Mutating a helical minibinder against a Clostridium botulinum acyl carrier-related protein

The surface this binder covers is a mostly helical, mostly nonpolar face of the peptide maturation system acyl carrier-related protein from Clostridium botulinum. Proline, isoleucine, valine and methionine side chains fill its middle, with acidic and other polar residues around them. The binder has 75 residues and meets this face with three helices. All the structures and binding outcomes described here come from computation, and none has been measured.

Target sequence: MINNNSVQRKLNDIFNRIFDINLNSINEELFERSLLGDFFCFEPIDLVCLYMEVEKIFNISIPQEYVVENRFNTINDIKEIIIIQLGQEEAIIS

Starting binder: SEEEIRAAERALDRLFPAAVEALAPPGAGPEVKLRILEELYDQAIALYRKEPDSPLARSMARTALRGREEVRRAQ

Computed backbone of the complex, before any changes:
Amino acid sequence: MINNNSVQRKLNDIFNRIFDINLNSINEELFERSLLGDFFCFEPIDLVCLYMEVEKIFNISIPQEYVVENRFNTINDIKEIIIIQLGQEEAIIS
Amino acid sequence: SEEEIRAAERALDRLFPAAVEALAPPGAGPEVKLRILEELYDQAIALYRKEPDSPLARSMARTALRGREEVRRAQ
């Protein structure tokens, strides 16, 4: 079953390890801010790196249409994608 | 493993163009998209220089170097 606390923990580990960002220490309002925007100031390559790390750590496949359609742009976008993809994989295994 | 590395690089081969499409302004022509792609390649190489022990950074830099050469040949 999908565990939202496990998703948050793993995602925080990725952000902390790769970008030196602790998601638990920032205001949750910022989870809707564009990662490329003025607060996070990600370079585009950082999003590529993040995409690859999320697929690896969660063992999921993120359709590249999410990137093309600009749906991989905020922390909340990423959490939603993870939950959707984990749910789809669990349904197949069941 | 070597197969995991190759799989990662195949995914990156598709992901860089997808990122270009996301970053390009609506209606942007191929010259603008090519410039964005070249910038991504440069960033990947710079990231590897900063973190040479990172397997992901290495894979991204290898993909970027290969893609940059392909762009040069097409011009």

In the starting design, the binder's first helix lays A11 and L12 against target M52, L15 across target V48, Y51 and M52, and F16 on target I45, then continues past target V67, V68 and P44. The second helix covers target P44 and I45, and the third reaches target I45, C49, M52 and E53. Each variant carries one mutation and is compared with the reference, meaning the best design up to that point.

A22L, late in the binder's first helix, ranks lower than the starting design. The alanine rests against target V67, whereas the leucine variant cannot be placed reliably on the target, so it has no contacts to inspect. A bulky, purely nonpolar side chain may fit poorly at this edge of the site.

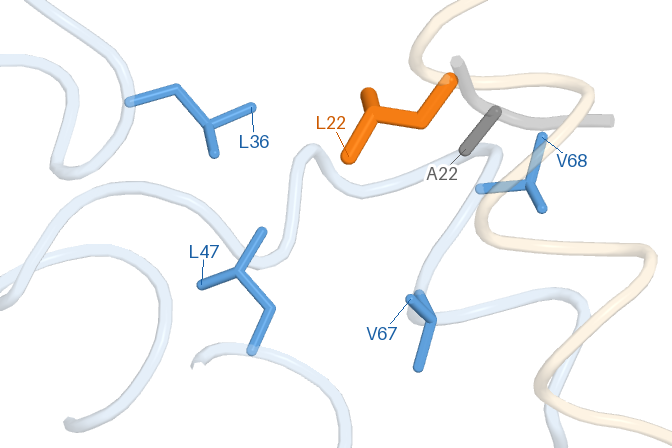
The A22L mutation, with the old side chain in gray, the new one in orange, and target L36, L47, V67 and V68 in blue. These views use one predicted model apiece and draw its polar contacts as dashes; some don't hold up in repeat predictions, and the text doesn't count them.

One residue along, L23Q also ranks lower. Leucine lies against the ring of target P44, and with glutamine the binding arrangement becomes uncertain. A proline ring offers hydrocarbon surface and no side-chain hydrogen bonding, so a flexible amide is probably a poor substitute for a well-fitted leucine.

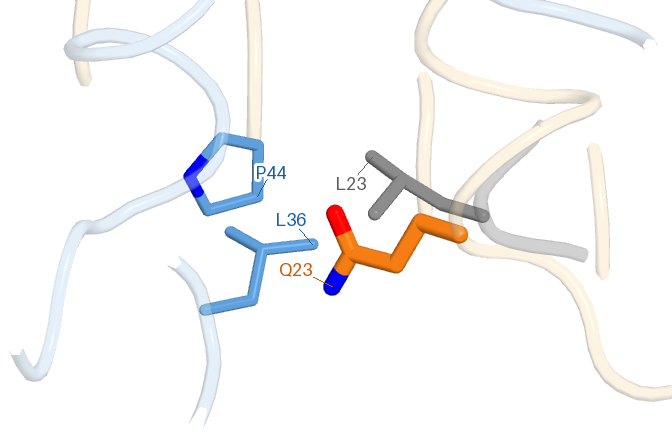
Binder mutation L23Q beside target L36 and P44.

With L47R, in the second helix, the design ranks far higher. The leucine has no consistent contact with the target, while the arginine forms a salt bridge with target D46. A hydrogen bond from binder Q43 to target E43 disappears, but pairing a long, positive side chain with an accessible carboxylate appears to outweigh that loss. This variant becomes the reference.

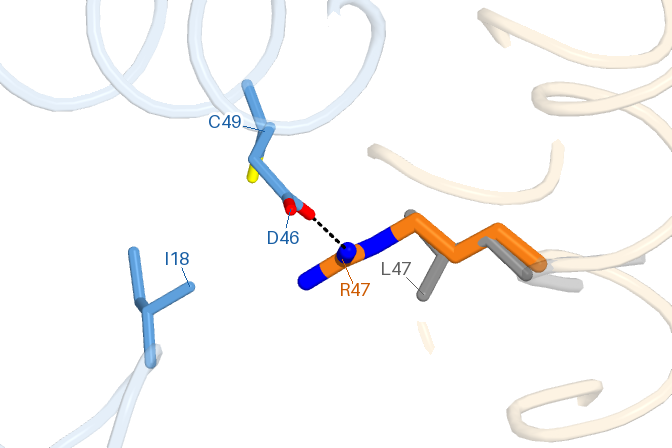
Binder mutation L47R with target I18, D46 and C49.

Q43Y, a turn earlier on the same helix, ranks far lower. The glutamine does two jobs, hydrogen bonding to the backbone of target I45 and lying against that residue. No dependable pose emerges for the tyrosine variant. Its rigid ring would put a polar group in quite a different place, and likely cannot reproduce the backbone bond in the space available.

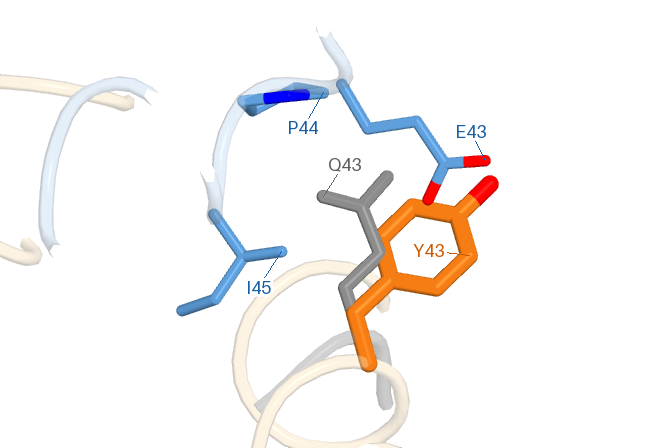
Binder mutation Q43Y next to target E43, P44 and I45.

Back in the first helix, A18N ranks far below the reference. The alanine's methyl group sits on target V67, and with asparagine the model no longer settles on a complex. The position seems to need something small and nonpolar. Asparagine is also much less favorable in a helix than alanine, which could add to the cost.

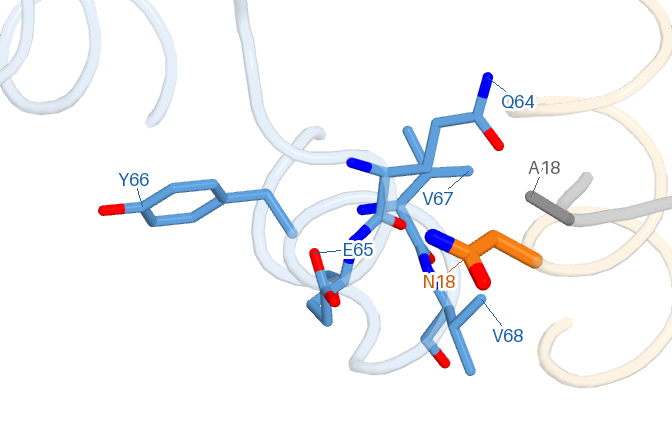
The A18N variant laid onto the earlier design's pose, with target Q64, E65, Y66, V67 and V68.

The second-helix mutation A44L ranks far lower too. Binder A44 touches target I45, which is also surrounded by binder F16, Q43 and M60. The leucine variant has no trustworthy placement, but crowding is a reasonable inference, since three extra carbons would have to fit where the target's isoleucine already nests.

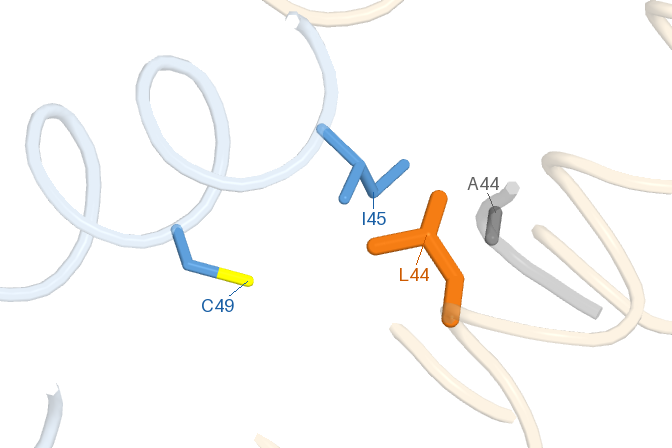
Binder mutation A44L with target I45 and C49.

In the third helix, L56V gives a variant that ranks far lower. The leucine spans target C49, M52 and E53, while the valine variant's position on the target is unresolved. Valine is still hydrophobic, but it is shorter and branches next to the backbone, so it may fail to reach the same surface.

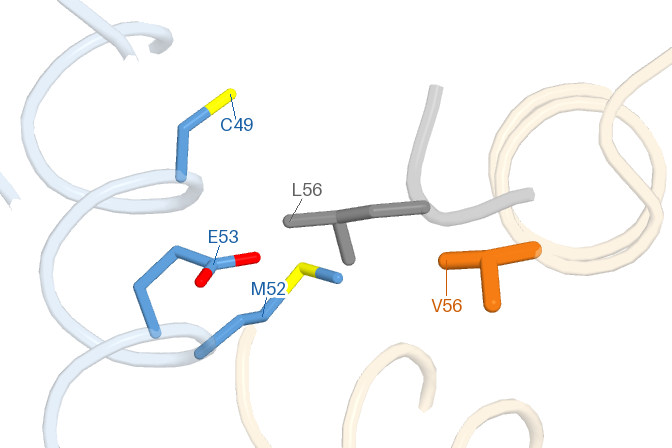
Binder mutation L56V alongside target C49, M52 and E53.

R47E reverses a charge on the second helix and ranks far lower. The arginine's salt bridge with target D46 is impossible for glutamate, and the variant yields no reliable complex. A carboxylate facing another carboxylate would be expected to repel it, which supports the idea that positive charge is what this position contributes.

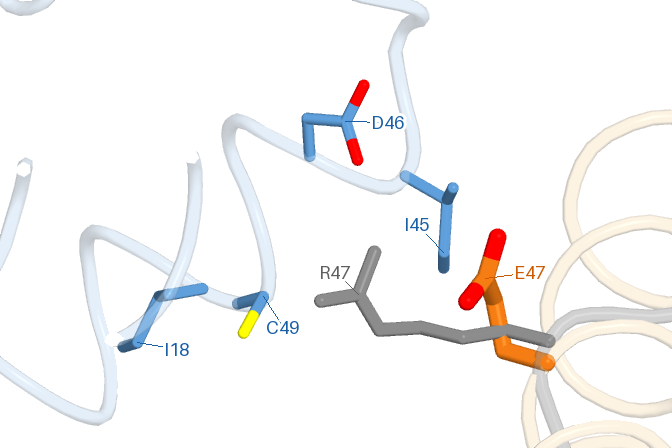
Binder mutation R47E near target I18, I45, D46 and C49.

A44I, on the same helix, ranks far below the reference. Alanine's contact with target I45 again gives way to an uncertain pose. Leucine and isoleucine branch differently yet fare alike here, so their shared bulk is the likelier problem. A hydrophobic neighbor does not always leave room for a large hydrophobic side chain.

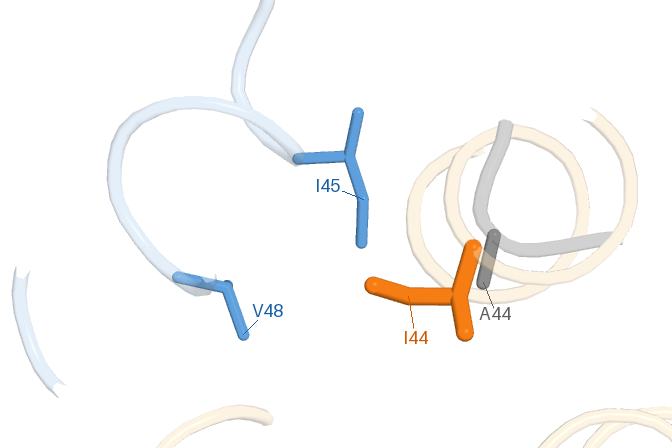
The A44I variant superimposed on the earlier design's pose, with target I45 and V48.

At the end of the first helix, L23I ranks lower. Both leucine and isoleucine contact target P44, so the contacts alone do not explain the difference. Taken with the glutamine variant, the result suggests that leucine's particular shape, or its greater comfort in a helix, matters along with its nonpolar character.

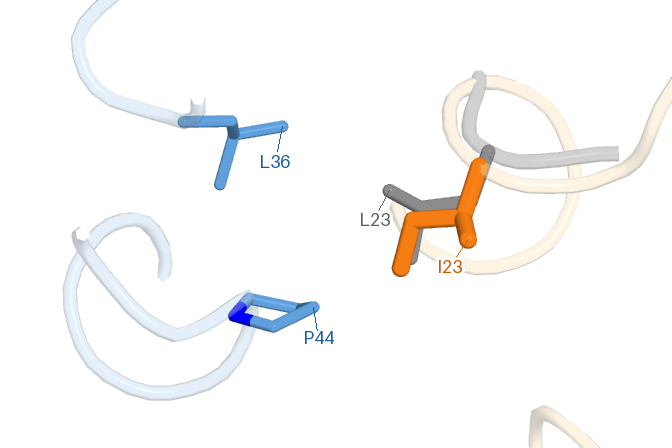
Binder mutation L23I with target L36 and P44.

A11K, nearer the start of that helix, ranks higher. The alanine touches target M52 and has a backbone hydrogen bond to target Q64. Lysine keeps both, and also lies along target E55 and forms a salt bridge with it. Its hydrocarbon stem seems to serve the methionine as alanine did, while its charged tip reaches the acidic rim. The reference now carries A11K and L47R.

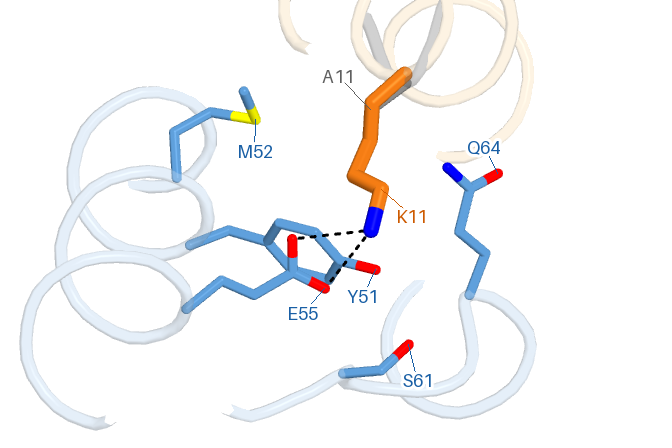
Binder mutation A11K among target Y51, M52, E55, S61 and Q64.

Against this new reference, R47P ranks far lower. The arginine pairs with target D46 and here also leans on target C49, whereas proline makes no lasting contact. The interface shifts as well: binder Y48 meets target I18 and C49, and binder K50 meets target I18, while binder K11 and Q43 lose their packing against target E55 and E43 respectively. Loss of the salt bridge, perhaps compounded by proline distorting the second helix, would account for the drop.

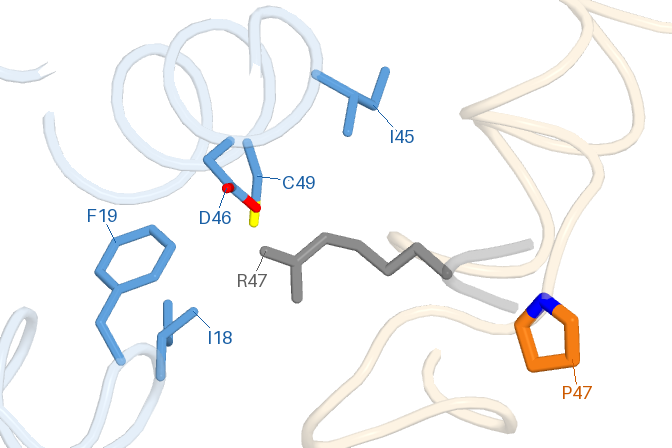
Binder mutation R47P with target I18, F19, I45, D46 and C49.

The first-helix variant A19L ranks higher. Alanine only grazes target V48 and V67, but leucine settles against both target P44 and V67, apparently filling spare room between them. Its neighbors adjust, with binder A22 moving from target V67 to N70 and binder M60 picking up target V48. Binder L15 loses contact with target M52, as does binder Q43 with target E43. A19L joins A11K and L47R in the reference.

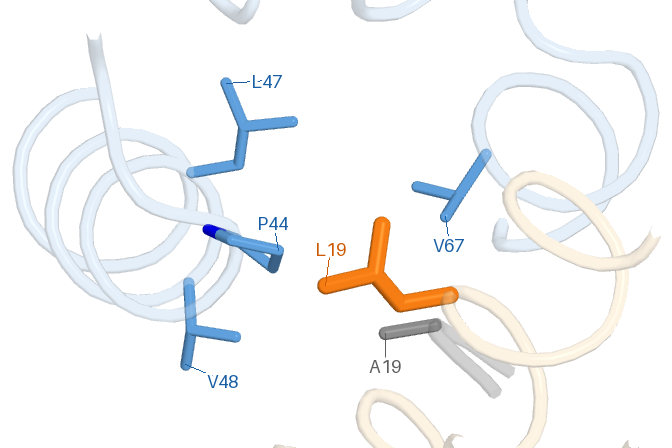
Binder mutation A19L with the target's P44, L47, V48 and V67.

Two residues further on, E21W leaves the ranking essentially unchanged. Glutamate only brushes target V68, and tryptophan does no more despite its size. The position probably points too far from the target for a large ring to be useful, and the mutation is not kept.

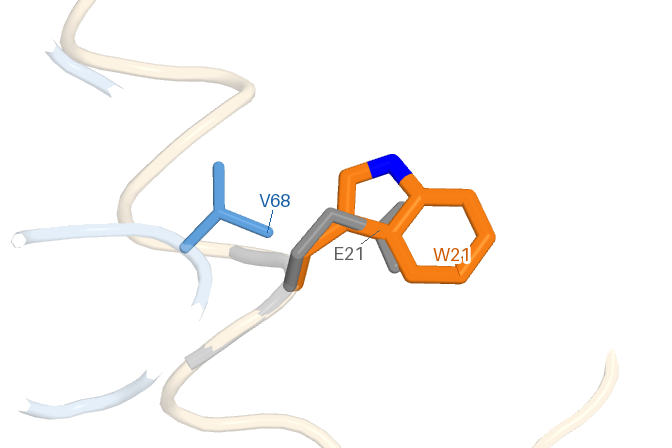
Binder mutation E21W and target V68.

A18R ranks far lower than the reference. The alanine's contact with target V67 is replaced by a salt bridge to target E65 and packing against target V68. Elsewhere, binder A22, Q43 and L56 gain contacts with target V68, E43 and E53 respectively, but binder L19 comes away from target P44 and V67, and binder K11 no longer lies along target E55. The new ion pair seems to come at the price of close nonpolar packing. Like asparagine, arginine points to a need for a small residue here.

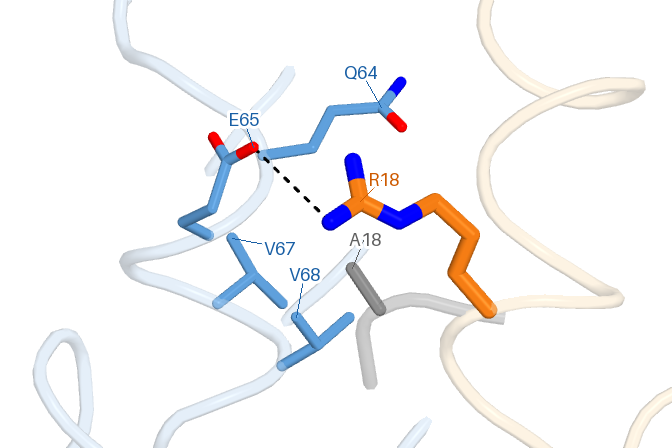
Binder mutation A18R beside target Q64, E65, V67 and V68.

Near the binder's N terminus, E4A ranks about level with the reference. Neither glutamate nor alanine makes a persistent contact with the target, which fits a position outside the interface. The reference keeps its glutamate.

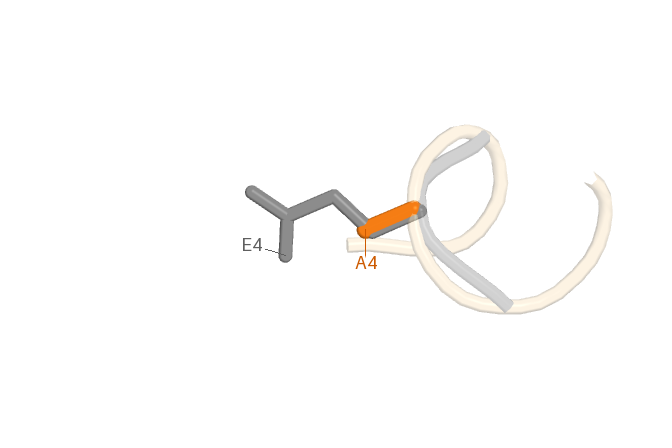
Binder mutation E4A, with no target residue near enough to be drawn.

A turn along the first helix, A8G ranks lower. Alanine and glycine are both only marginally in touch with target M52, so the direct contact explains little. Further away, binder E4 gains a salt bridge with target K56, binder A22 trades target N70 for V68, and binder A44 loses target I45. Glycine's flexibility may loosen the helix and alter how the whole binder sits.

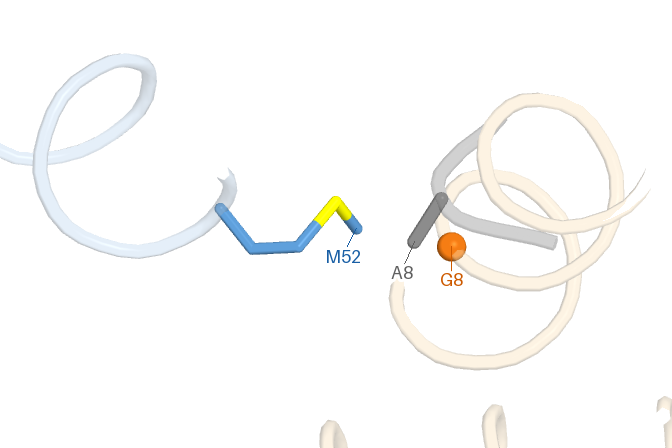
Binder mutation A8G with target M52.

For A22N, the ranking stays about the same. Alanine now touches target N70, while asparagine hydrogen bonds to that residue and to the backbone of target V67, against which it also rests. Binder L15, meanwhile, loses its contact with target V67. The added hydrogen bonds may do little more than repay that loss and the cost of stripping water from the amide. The position thus tolerates a larger polar residue, although the earlier leucine was tested on a different reference. The alanine stays.

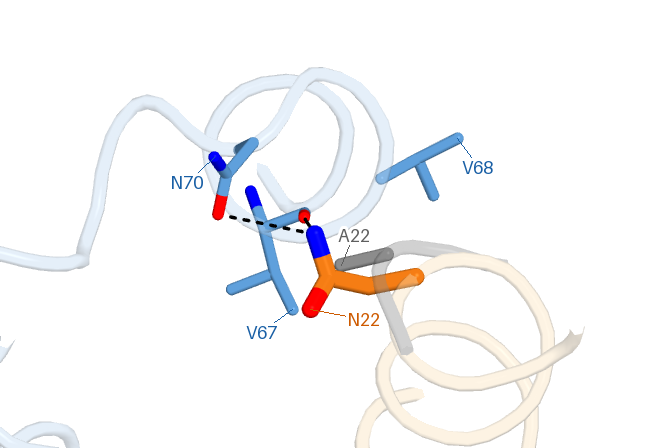
Binder mutation A22N near target V67, V68 and N70.

The best design overall carries A11K, A19L and L47R. It ranks far higher than the starting design, and its interface is predicted with confidence. In that model, binder K11 retains its contacts with target M52 and E55 and hydrogen bonds to target S61, while binder R14 lies against target Q64.

Final binder: SEEEIRAAERKLDRLFPALVEALAPPGAGPEVKLRILEELYDQAIARYRKEPDSPLARSMARTALRGREEVRRAQ

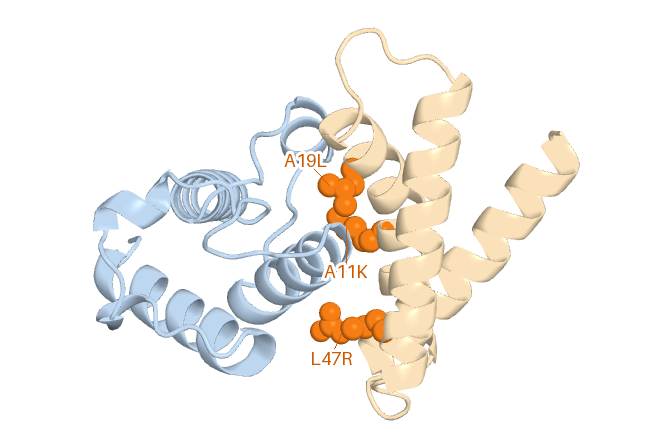
The whole final complex, with the target in pale blue, the binder in pale orange and the side chains that differ from the start as orange spheres.

Against this target, the predictions favor a closely fitted nonpolar center flanked by positive charges. At the flanks, that means arginine at binder position 47 for target D46, the largest single gain, and lysine at position 11 for target E55. In the center, they favor leucine at binder position 19 between target P44 and V67, at 23 against target P44, and at 56 over target C49 and M52. Binder L12, L15, F16, L40 and M60 complete the modelled hydrophobic face, although none of them is varied. Glutamine at binder position 43 supplies a hydrogen bond to the backbone of target I45, and alanines at 18 and 44 appear to let the helices lie close to target V67 and I45.

The predictions disfavor enlarging either of those two alanines, putting tyrosine at binder position 43 or leucine at 22, and replacing the leucine at 23 with glutamine or isoleucine or the one at 56 with valine. They also count against glutamate or proline at 47 and glycine at 8. The substitutions tried at binder positions 4 and 21, and asparagine at 22, make little difference. An added salt bridge or hydrogen bond seems to improve predicted binding only when the nonpolar packing around it survives.